Tuning a minibinder against AcfC

On the bacterial accessory colonization factor AcfC, helices, strands and loops form a surface that mixes charged side chains with nonpolar ones. An 89-residue minibinder covers this surface, mainly with its second and fourth helices. All structures and mutation effects described here are computed, not measured.

Target sequence: MKTSPLTRLRRFALLLMSPALLAAAPAAAQTLHVYGPGGPATAMKECAAAFTQRTGLAVEVTAGPEPQWFEQARQDADLVYGGAEYMLTQTALAHPGFLDESSRASLYARTSAVLVRPGNPLHVKRLEDLARPGVRLLDVNGAGQMGMTEDMARSSALIANLQHNTKTSVKTSAEAVDLWQQKPQDYDAWITYASWQERLPGSQLVRLPRAQRVYRGTPIALTQRTSQAALARQFVAFLQSAEGHAIFRRHGWE

Starting binder: GLEDLTPEQREIFEKHVLPSLVVVKRWVKVYKRDGIEVSDEELVEVAVEVLKKYLKYQESKGGIRIDDNFRGEVLVRLKFALLKLQKEK

Folding the sequences together gives this model.
Amino acid sequence: MKTSPLTRLRRFALLLMSPALLAAAPAAAQTLHVYGPGGPATAMKECAAAFTQRTGLAVEVTAGPEPQWFEQARQDADLVYGGAEYMLTQTALAHPGFLDESSRASLYARTSAVLVRPGNPLHVKRLEDLARPGVRLLDVNGAGQMGMTEDMARSSALIANLQHNTKTSVKTSAEAVDLWQQKPQDYDAWITYASWQERLPGSQLVRLPRAQRVYRGTPIALTQRTSQAALARQFVAFLQSAEGHAIFRRHGWE
Amino acid sequence: GLEDLTPEQREIFEKHVLPSLVVVKRWVKVYKRDGIEVSDEELVEVAVEVLKKYLKYQESKGGIRIDDNFRGEVLVRLKFALLKLQKEK
Repeated sequence: MKTSPLTRLRRFALLLMSPALLAAAPAAAQTLHVYGPGGPATAMKECAAAFTQRTGLAVEVTAGPEPQWFEQARQDADLVYGGAEYMLTQTALAHPGFLDESSRASLYARTSAVLVRPGNPLHVKRLEDLARPGVRLLDVNGAGQMGMTEDMARSSALIANLQHNTKTSVKTSAEAVDLWQQKPQDYDAWITYASWQERLPGSQLVRLPRAQRVYRGTPIALTQRTSQAALARQFVAFLQSAEGHAIFRRHGWE
Repeated sequence: GLEDLTPEQREIFEKHVLPSLVVVKRWVKVYKRDGIEVSDEELVEVAVEVLKKYLKYQESKGGIRIDDNFRGEVLVRLKFALLKLQKEK
């Protein structure tokens, strides 16, 4: 006699439990890790939350300067975004083989603008107004803003005057925010992206004439190390959707 | 130097690169720990070589394009070229 009735029931119970355990396993590995600069972070985090709500798949966005997050990103990043197209070029140059550059996509563009003190006391309407003697400019010579003022101005004479009026040039927008807030008497204007106004208390947005606006894209790419490329592409597709676009637009993207 | 550029490349350099070289010099002052020390002559020479390489790269990708990202792409490449030059000194 091969088995008792109890032995057969125990074998069936074990077999029945195995399929249920297999069915539960896929959810445990479903966190996407997204890294990038602070500028797009608010839009990116809102998109991440909306994606999680629709799919149940977790997306963790880590934002800040690349030197602060790169060592962690080397271990677990699935996606990296930039504040301007060249920022992913910078990442690729700094860390050969880190990005899957063939996966690189451009999301949405954001426009340049000017942040001034409340009431616009200098009556800024166009870039030439910032070139007058005595105007004190705050500049970001790094992150998504490298060369942006020069692209906005276009002419050598206007570029030279804006560069002459630049009181302080910092590496990151976070440093610029700190200076703007800590030294309210030192800076008349900050030439930056319109999207920064919502994050800069004590500022007023001045939109420039269309001919003086620069539009820079928001790049995103998969990492070479990702084991979740299909899920990463699903999130990129969500970012590219009408809902993803609407979220970016609410934060000052086009 | 500049004599190594075609007339078209020189026009691109003078219009879209040369005015931004003060941006790189300000960047170097802000990043003192990076140790980049470069003369104005060296900066121009490196910027010319970076532009030539980037324009050749663009041509391999379908043609030269001076868009809203052009200056930023050149400046990033220039920063890394200067870091490489500093290590070789």

Each design makes one binder mutation in the best design so far and is compared with it.

What happens on changing Arg26 to Glu? In the second helix, the arginine rests against the target's Gln163 and Thr166 and hydrogen bonds to the Gln163 backbone.

Result: The mutation is predicted to be harmless, but is not kept. Glutamate only grazes the target's Asn141, suggesting that the arginine's contacts are dispensable.

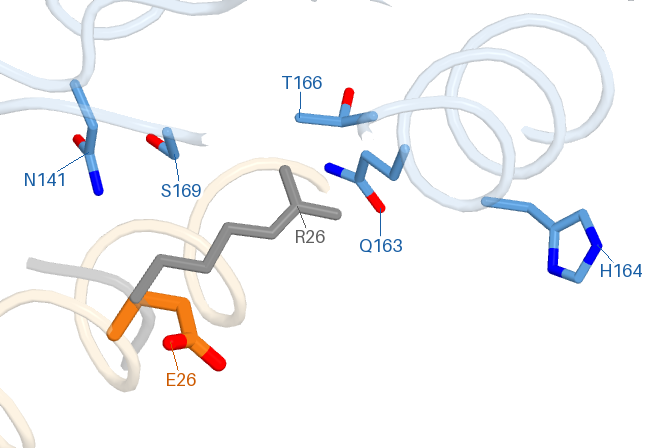
Arg26 to Glu, with the old side chain gray, the new one orange, and target residues including Asn141, Gln163 and Thr166 blue. Each close-up shows one of several predicted models, with close polar atoms joined by dashes; the text counts only contacts that most of the models share.

How does Glu73 to Lys fare? This fourth-helix glutamate touches the target's Tyr86, hydrogen bonds to Thr89 and forms a salt bridge with Arg104.

Result: The design ranks far lower. Lysine retains only the Tyr86 contact, and its positive charge probably suits the neighborhood of Arg104 poorly.

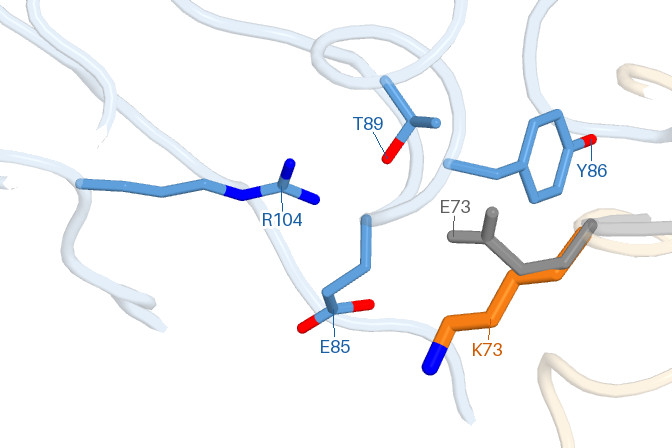
Glu73 to Lys, beside the target's Tyr86, Thr89 and Arg104.

What about Glu73 to Leu, which puts a nonpolar side chain among those same partners?

Result: The ranking is about level, so the starting design stays. Leucine lies against the target's Tyr86, Thr89 and Gln90, and this packing may offset the lost polar bonds.

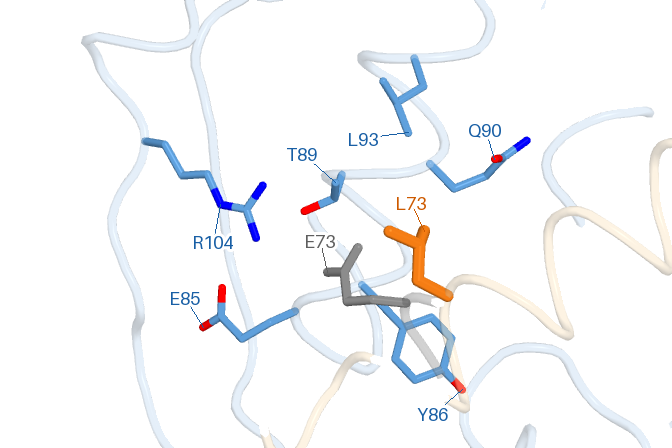
Glu73 to Leu, with the target's Tyr86, Thr89, Gln90 and Arg104.

What does Arg77 to Met do? One helical turn along, this arginine only brushes the target's Thr89 and Leu93.

Result: It is predicted to impair binding severely. Methionine meets Leu93, while binder Arg26 and Tyr31 lose some packing against the target. These modest changes do not readily explain so large a drop.

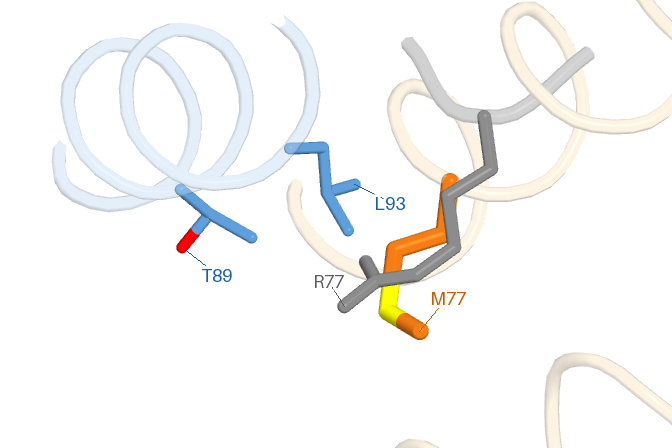
Arg77 to Met, near the target's Thr89 and Leu93.

Where does Trp27 to Tyr lead? The second-helix tryptophan makes only glancing contact with the target's Asn141.

Result: This design ranks higher and becomes the best design so far. Tyrosine sits against the target's Met146 and hydrogen bonds to the Gly147 backbone, so a smaller ring with a hydroxyl seems to fit this loop better. Tyr27 is carried forward.

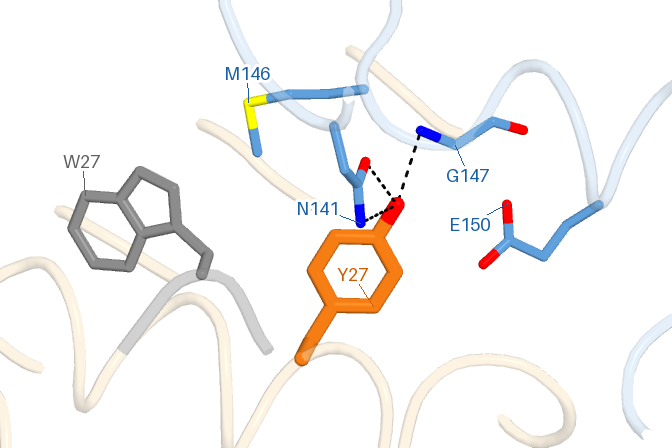
Trp27 to Tyr, with the old binder overlaid on the new pose, near the target's Asn141, Met146 and Gly147.

What follows from Gly72 to Leu? This fourth-helix glycine scarcely reaches the target's Tyr86, Met146 and Arg216.

Result: The mutation is expected to reduce affinity. Leucine contacts Tyr86 and Arg216, but the binder shifts and its Asp68 loses contacts with the target's Val214 and the Tyr215 backbone. There may be too little room for the added bulk.

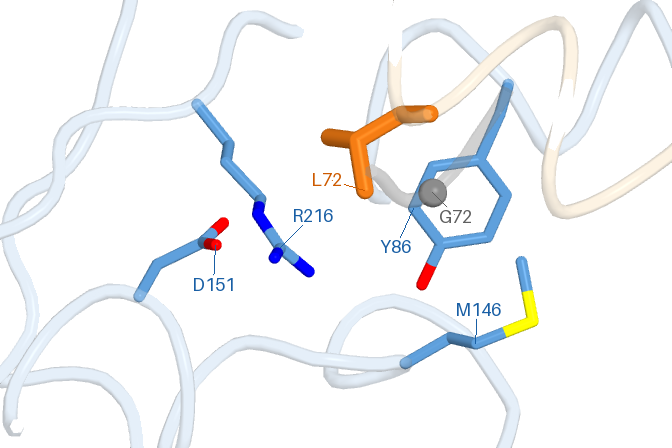
Gly72 to Leu, among the target's Tyr86, Met146 and Arg216.

How does Arg71 to Tyr compare? The neighboring arginine lies along the target's Gly147 and Glu150 and forms a salt bridge with Asp151.

Result: It ranks lower. Tyrosine still touches Glu150 and Asp151, and its backbone hydrogen bonds to the latter. The likely cost is the missing positive charge at this acidic patch.

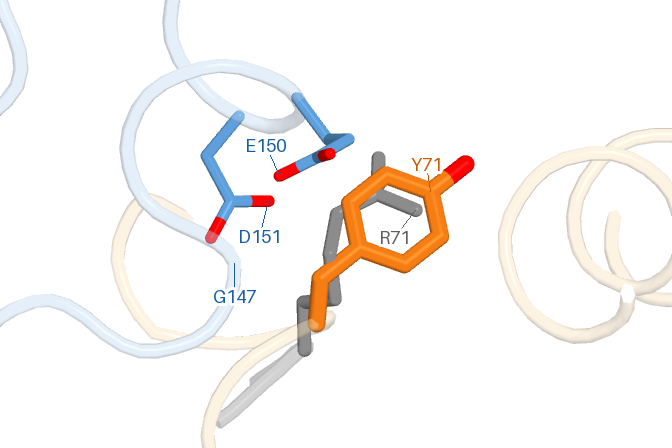
Arg71 to Tyr, beside the target's Gly147, Glu150 and Asp151.

What is the effect of Arg26 to Asp? With Tyr27 in the binder, this arginine pairs with the target's Asp139 and Glu150, touches Asn141 and hydrogen bonds to Gln163.

Result: Predicted binding is essentially unchanged, and arginine stays. Aspartate sits near the like-charged Asp139, but gains elsewhere may compensate: binder Ser20 hydrogen bonds to the target's Glu150, and binder Val23 meets the target's Ile159 and Ala160.

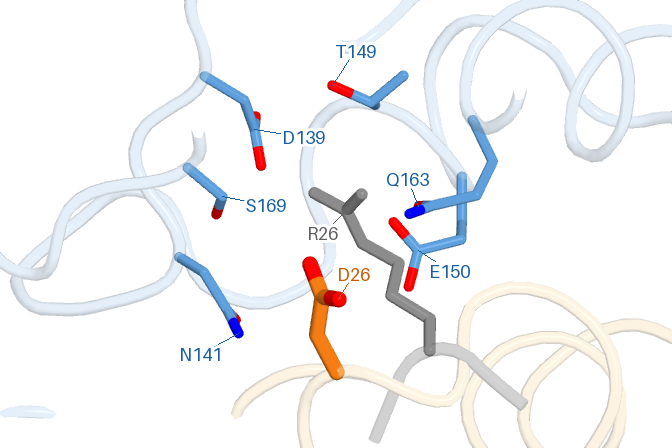
Arg26 to Asp, with the target's Asp139, Asn141, Glu150 and Gln163.

What comes of Glu73 to Met? The glutamate still bonds to the target's Thr89 and Arg104, and now to the Tyr86 backbone too.

Result: The mutation is predicted to be very harmful. Methionine touches the target's Tyr86, Thr89 and Gln90 without those polar bonds. Their loss probably matters, but cannot be the whole story, since the starting design tolerates leucine.

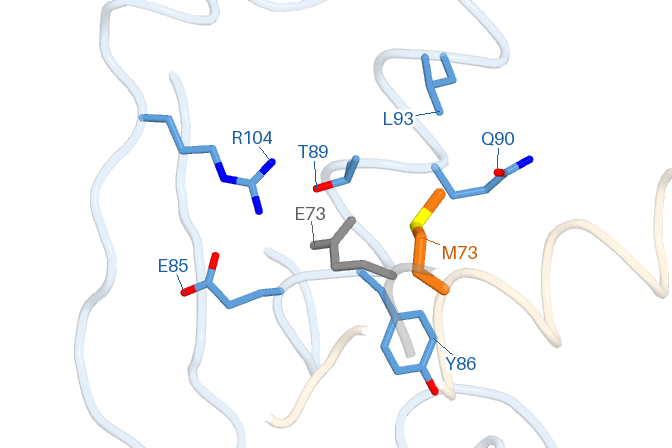
Glu73 to Met, near the target's Tyr86, Thr89, Gln90 and Arg104.

How does the binder respond to Ser20 to Lys? This loop serine leans on the target's Glu150.

Result: Affinity is expected to fall. Lysine forms a salt bridge with the target's Asp151 and hydrogen bonds to the Gly147 backbone, but binder Tyr27 and Arg71 lose their Gly147 contacts. It may be competing with them for the same site.

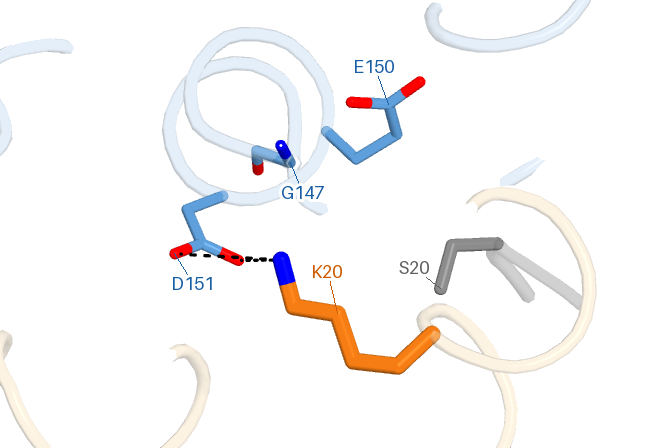
Ser20 to Lys, beside the target's Gly147, Glu150 and Asp151.

What happens with Arg33 to Lys? The second-helix arginine hydrogen bonds to the backbone of the target's Asn141 and lies against the like-charged Lys171.

Result: The design ranks lower. Lysine finds no lasting target contact, suggesting that arginine's reach and hydrogen bonding count for more here than charge.

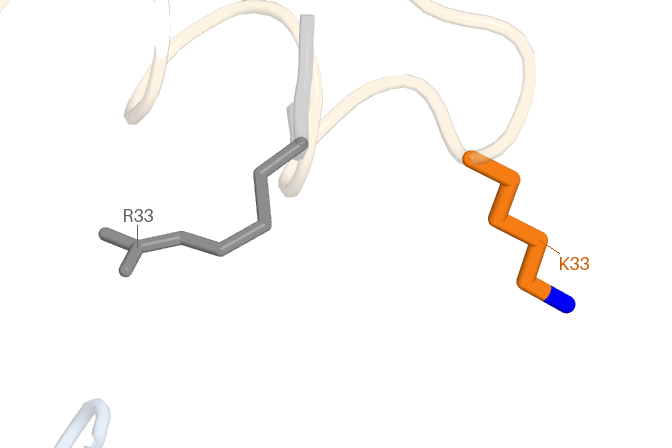
Arg33 to Lys, with the old binder overlaid on the new pose and no target residue near enough to show.

How does Glu73 to His turn out? It puts a ring in place of the glutamate bonded to the target's Tyr86, Thr89 and Arg104.

Result: It is expected to reduce affinity sharply. Histidine touches the target's Glu85 and Tyr86 and keeps the Thr89 hydrogen bond, which apparently cannot stand in for glutamate's combination of shape and charge.

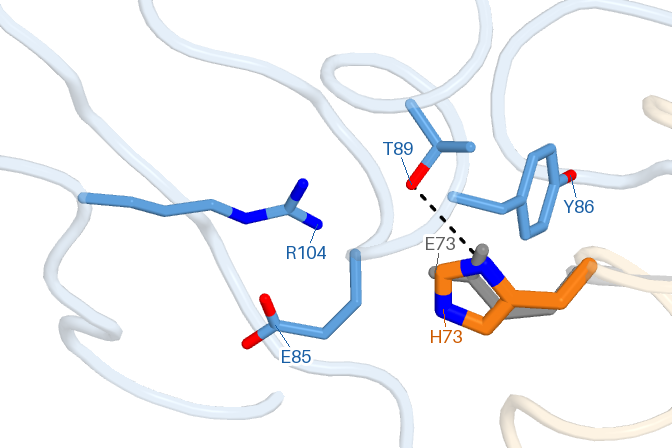
Glu73 to His, with the target's Glu85, Tyr86, Thr89 and Arg104.

What does Glu73 to Leu do now that the binder carries Tyr27? The glutamate's target partners are again Tyr86, Thr89 and Arg104.

Result: Here it is predicted to be harmful. Leucine makes the same contacts as before, but the binder moves and its Arg26 loses its salt bridges. A mutation's effect seems to depend on the rest of the sequence.

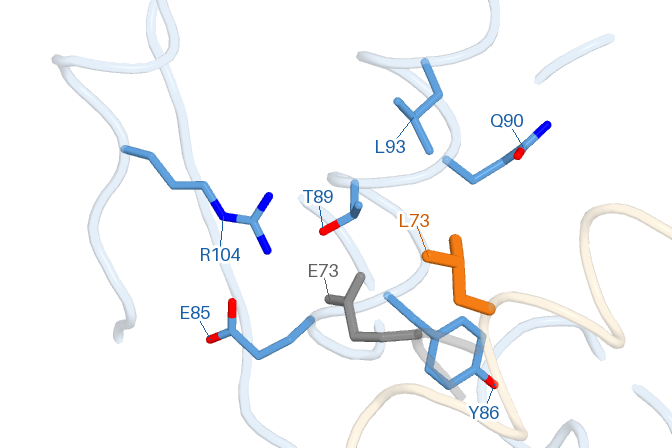
Glu73 to Leu, among the target's Tyr86, Thr89, Gln90 and Arg104.

What about Lys79 to Ser? This fourth-helix lysine just skims the target's Gln90.

Result: The mutation is predicted to impair binding. Serine hardly reaches the target's Met146, the pose changes, and binder Tyr27 loses its bond to the target's Gly147. The lysine may support the interface indirectly.

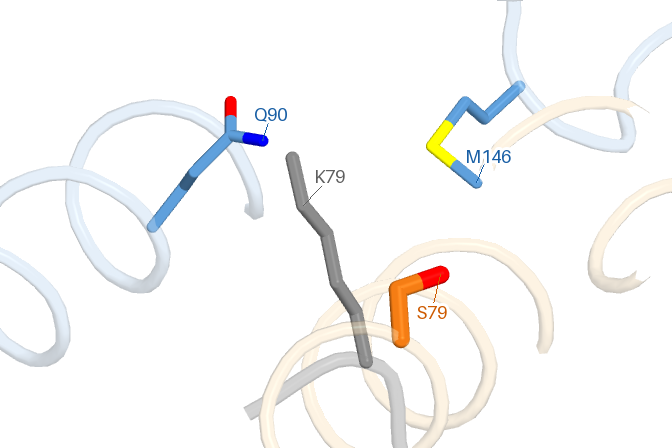
Lys79 to Ser, near the target's Gln90 and Met146.

How does Leu75 to Glu fare? From the same helix, this leucine presses against the target's Met146.

Result: The design ranks far lower. Glutamate still touches Met146, but placing a charge against that nonpolar side chain is probably costly. Binder Tyr27 again loses its backbone partner, the target's Gly147.

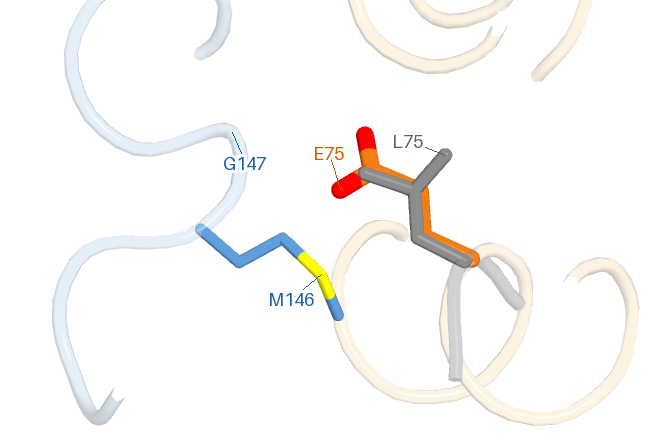
Leu75 to Glu, beside the target's Met146 and Gly147.

What follows from Asp34 to Gly? This second-helix aspartate has no consistent contact with the target.

Result: It is predicted to be harmful. Glycine makes no consistent contact either, so direct interactions offer no explanation. Its flexibility may loosen the helix, which would fit the loss of binder Arg26's salt bridges.

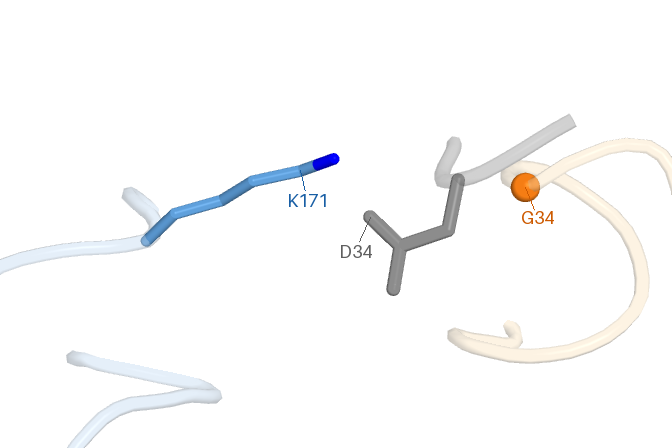
Asp34 to Gly, with the target's Lys171.

What is the effect of Pro19 to Asn? This loop proline lightly brushes the target's Ser156.

Result: The mutation is predicted to improve binding and is kept. Asparagine hydrogen bonds to Ser156 through its backbone and touches the target's Ile159. Binder Val22 and Val23 gain packing on the target, although Val24 loses some. Removing proline's rigid ring may let this stretch settle more closely.

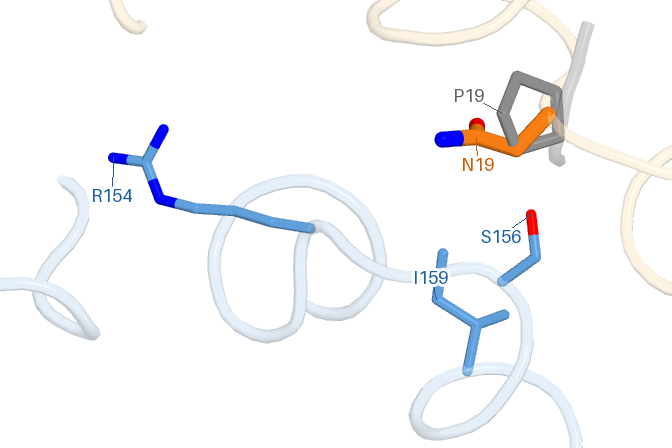
Pro19 to Asn, near the target's Arg154, Ser156 and Ile159.

The best design overall combines Trp27 to Tyr with Pro19 to Asn. It ranks far higher than the start, and its interface is predicted with confidence.

Final binder: GLEDLTPEQREIFEKHVLNSLVVVKRYVKVYKRDGIEVSDEELVEVAVEVLKKYLKYQESKGGIRIDDNFRGEVLVRLKFALLKLQKEK

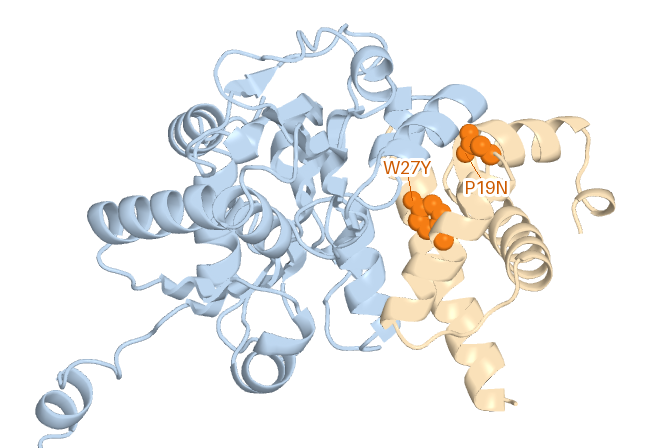
The final complex, with the target pale blue, the binder pale orange, and the binder's Asn19 and Tyr27 side chains as orange spheres.

So what does AcfC want from a binder? In and around the second helix, the predictions favor Asn19 beside the target's Ser156 and Ile159, Tyr27 against its Met146 and Gly147, and Arg33 reaching its backbone at Asn141. Binder position 26 tolerates charge reversal despite its many contacts.

On the fourth helix, they favor positive Arg71 facing the target's Asp151, negative Glu73 facing its Thr89 and Arg104, and nonpolar Leu75 on its Met146. Binder Val76 and Phe80 add nonpolar packing around the target's Gln90, though neither is varied here.

The predictions argue against leucine's bulk at binder position 72, a negative charge at 75, lysine at 20 and glycine at 34. They also favor keeping the binder's Arg77 and Lys79, since a residue with little target contact is not necessarily free to change.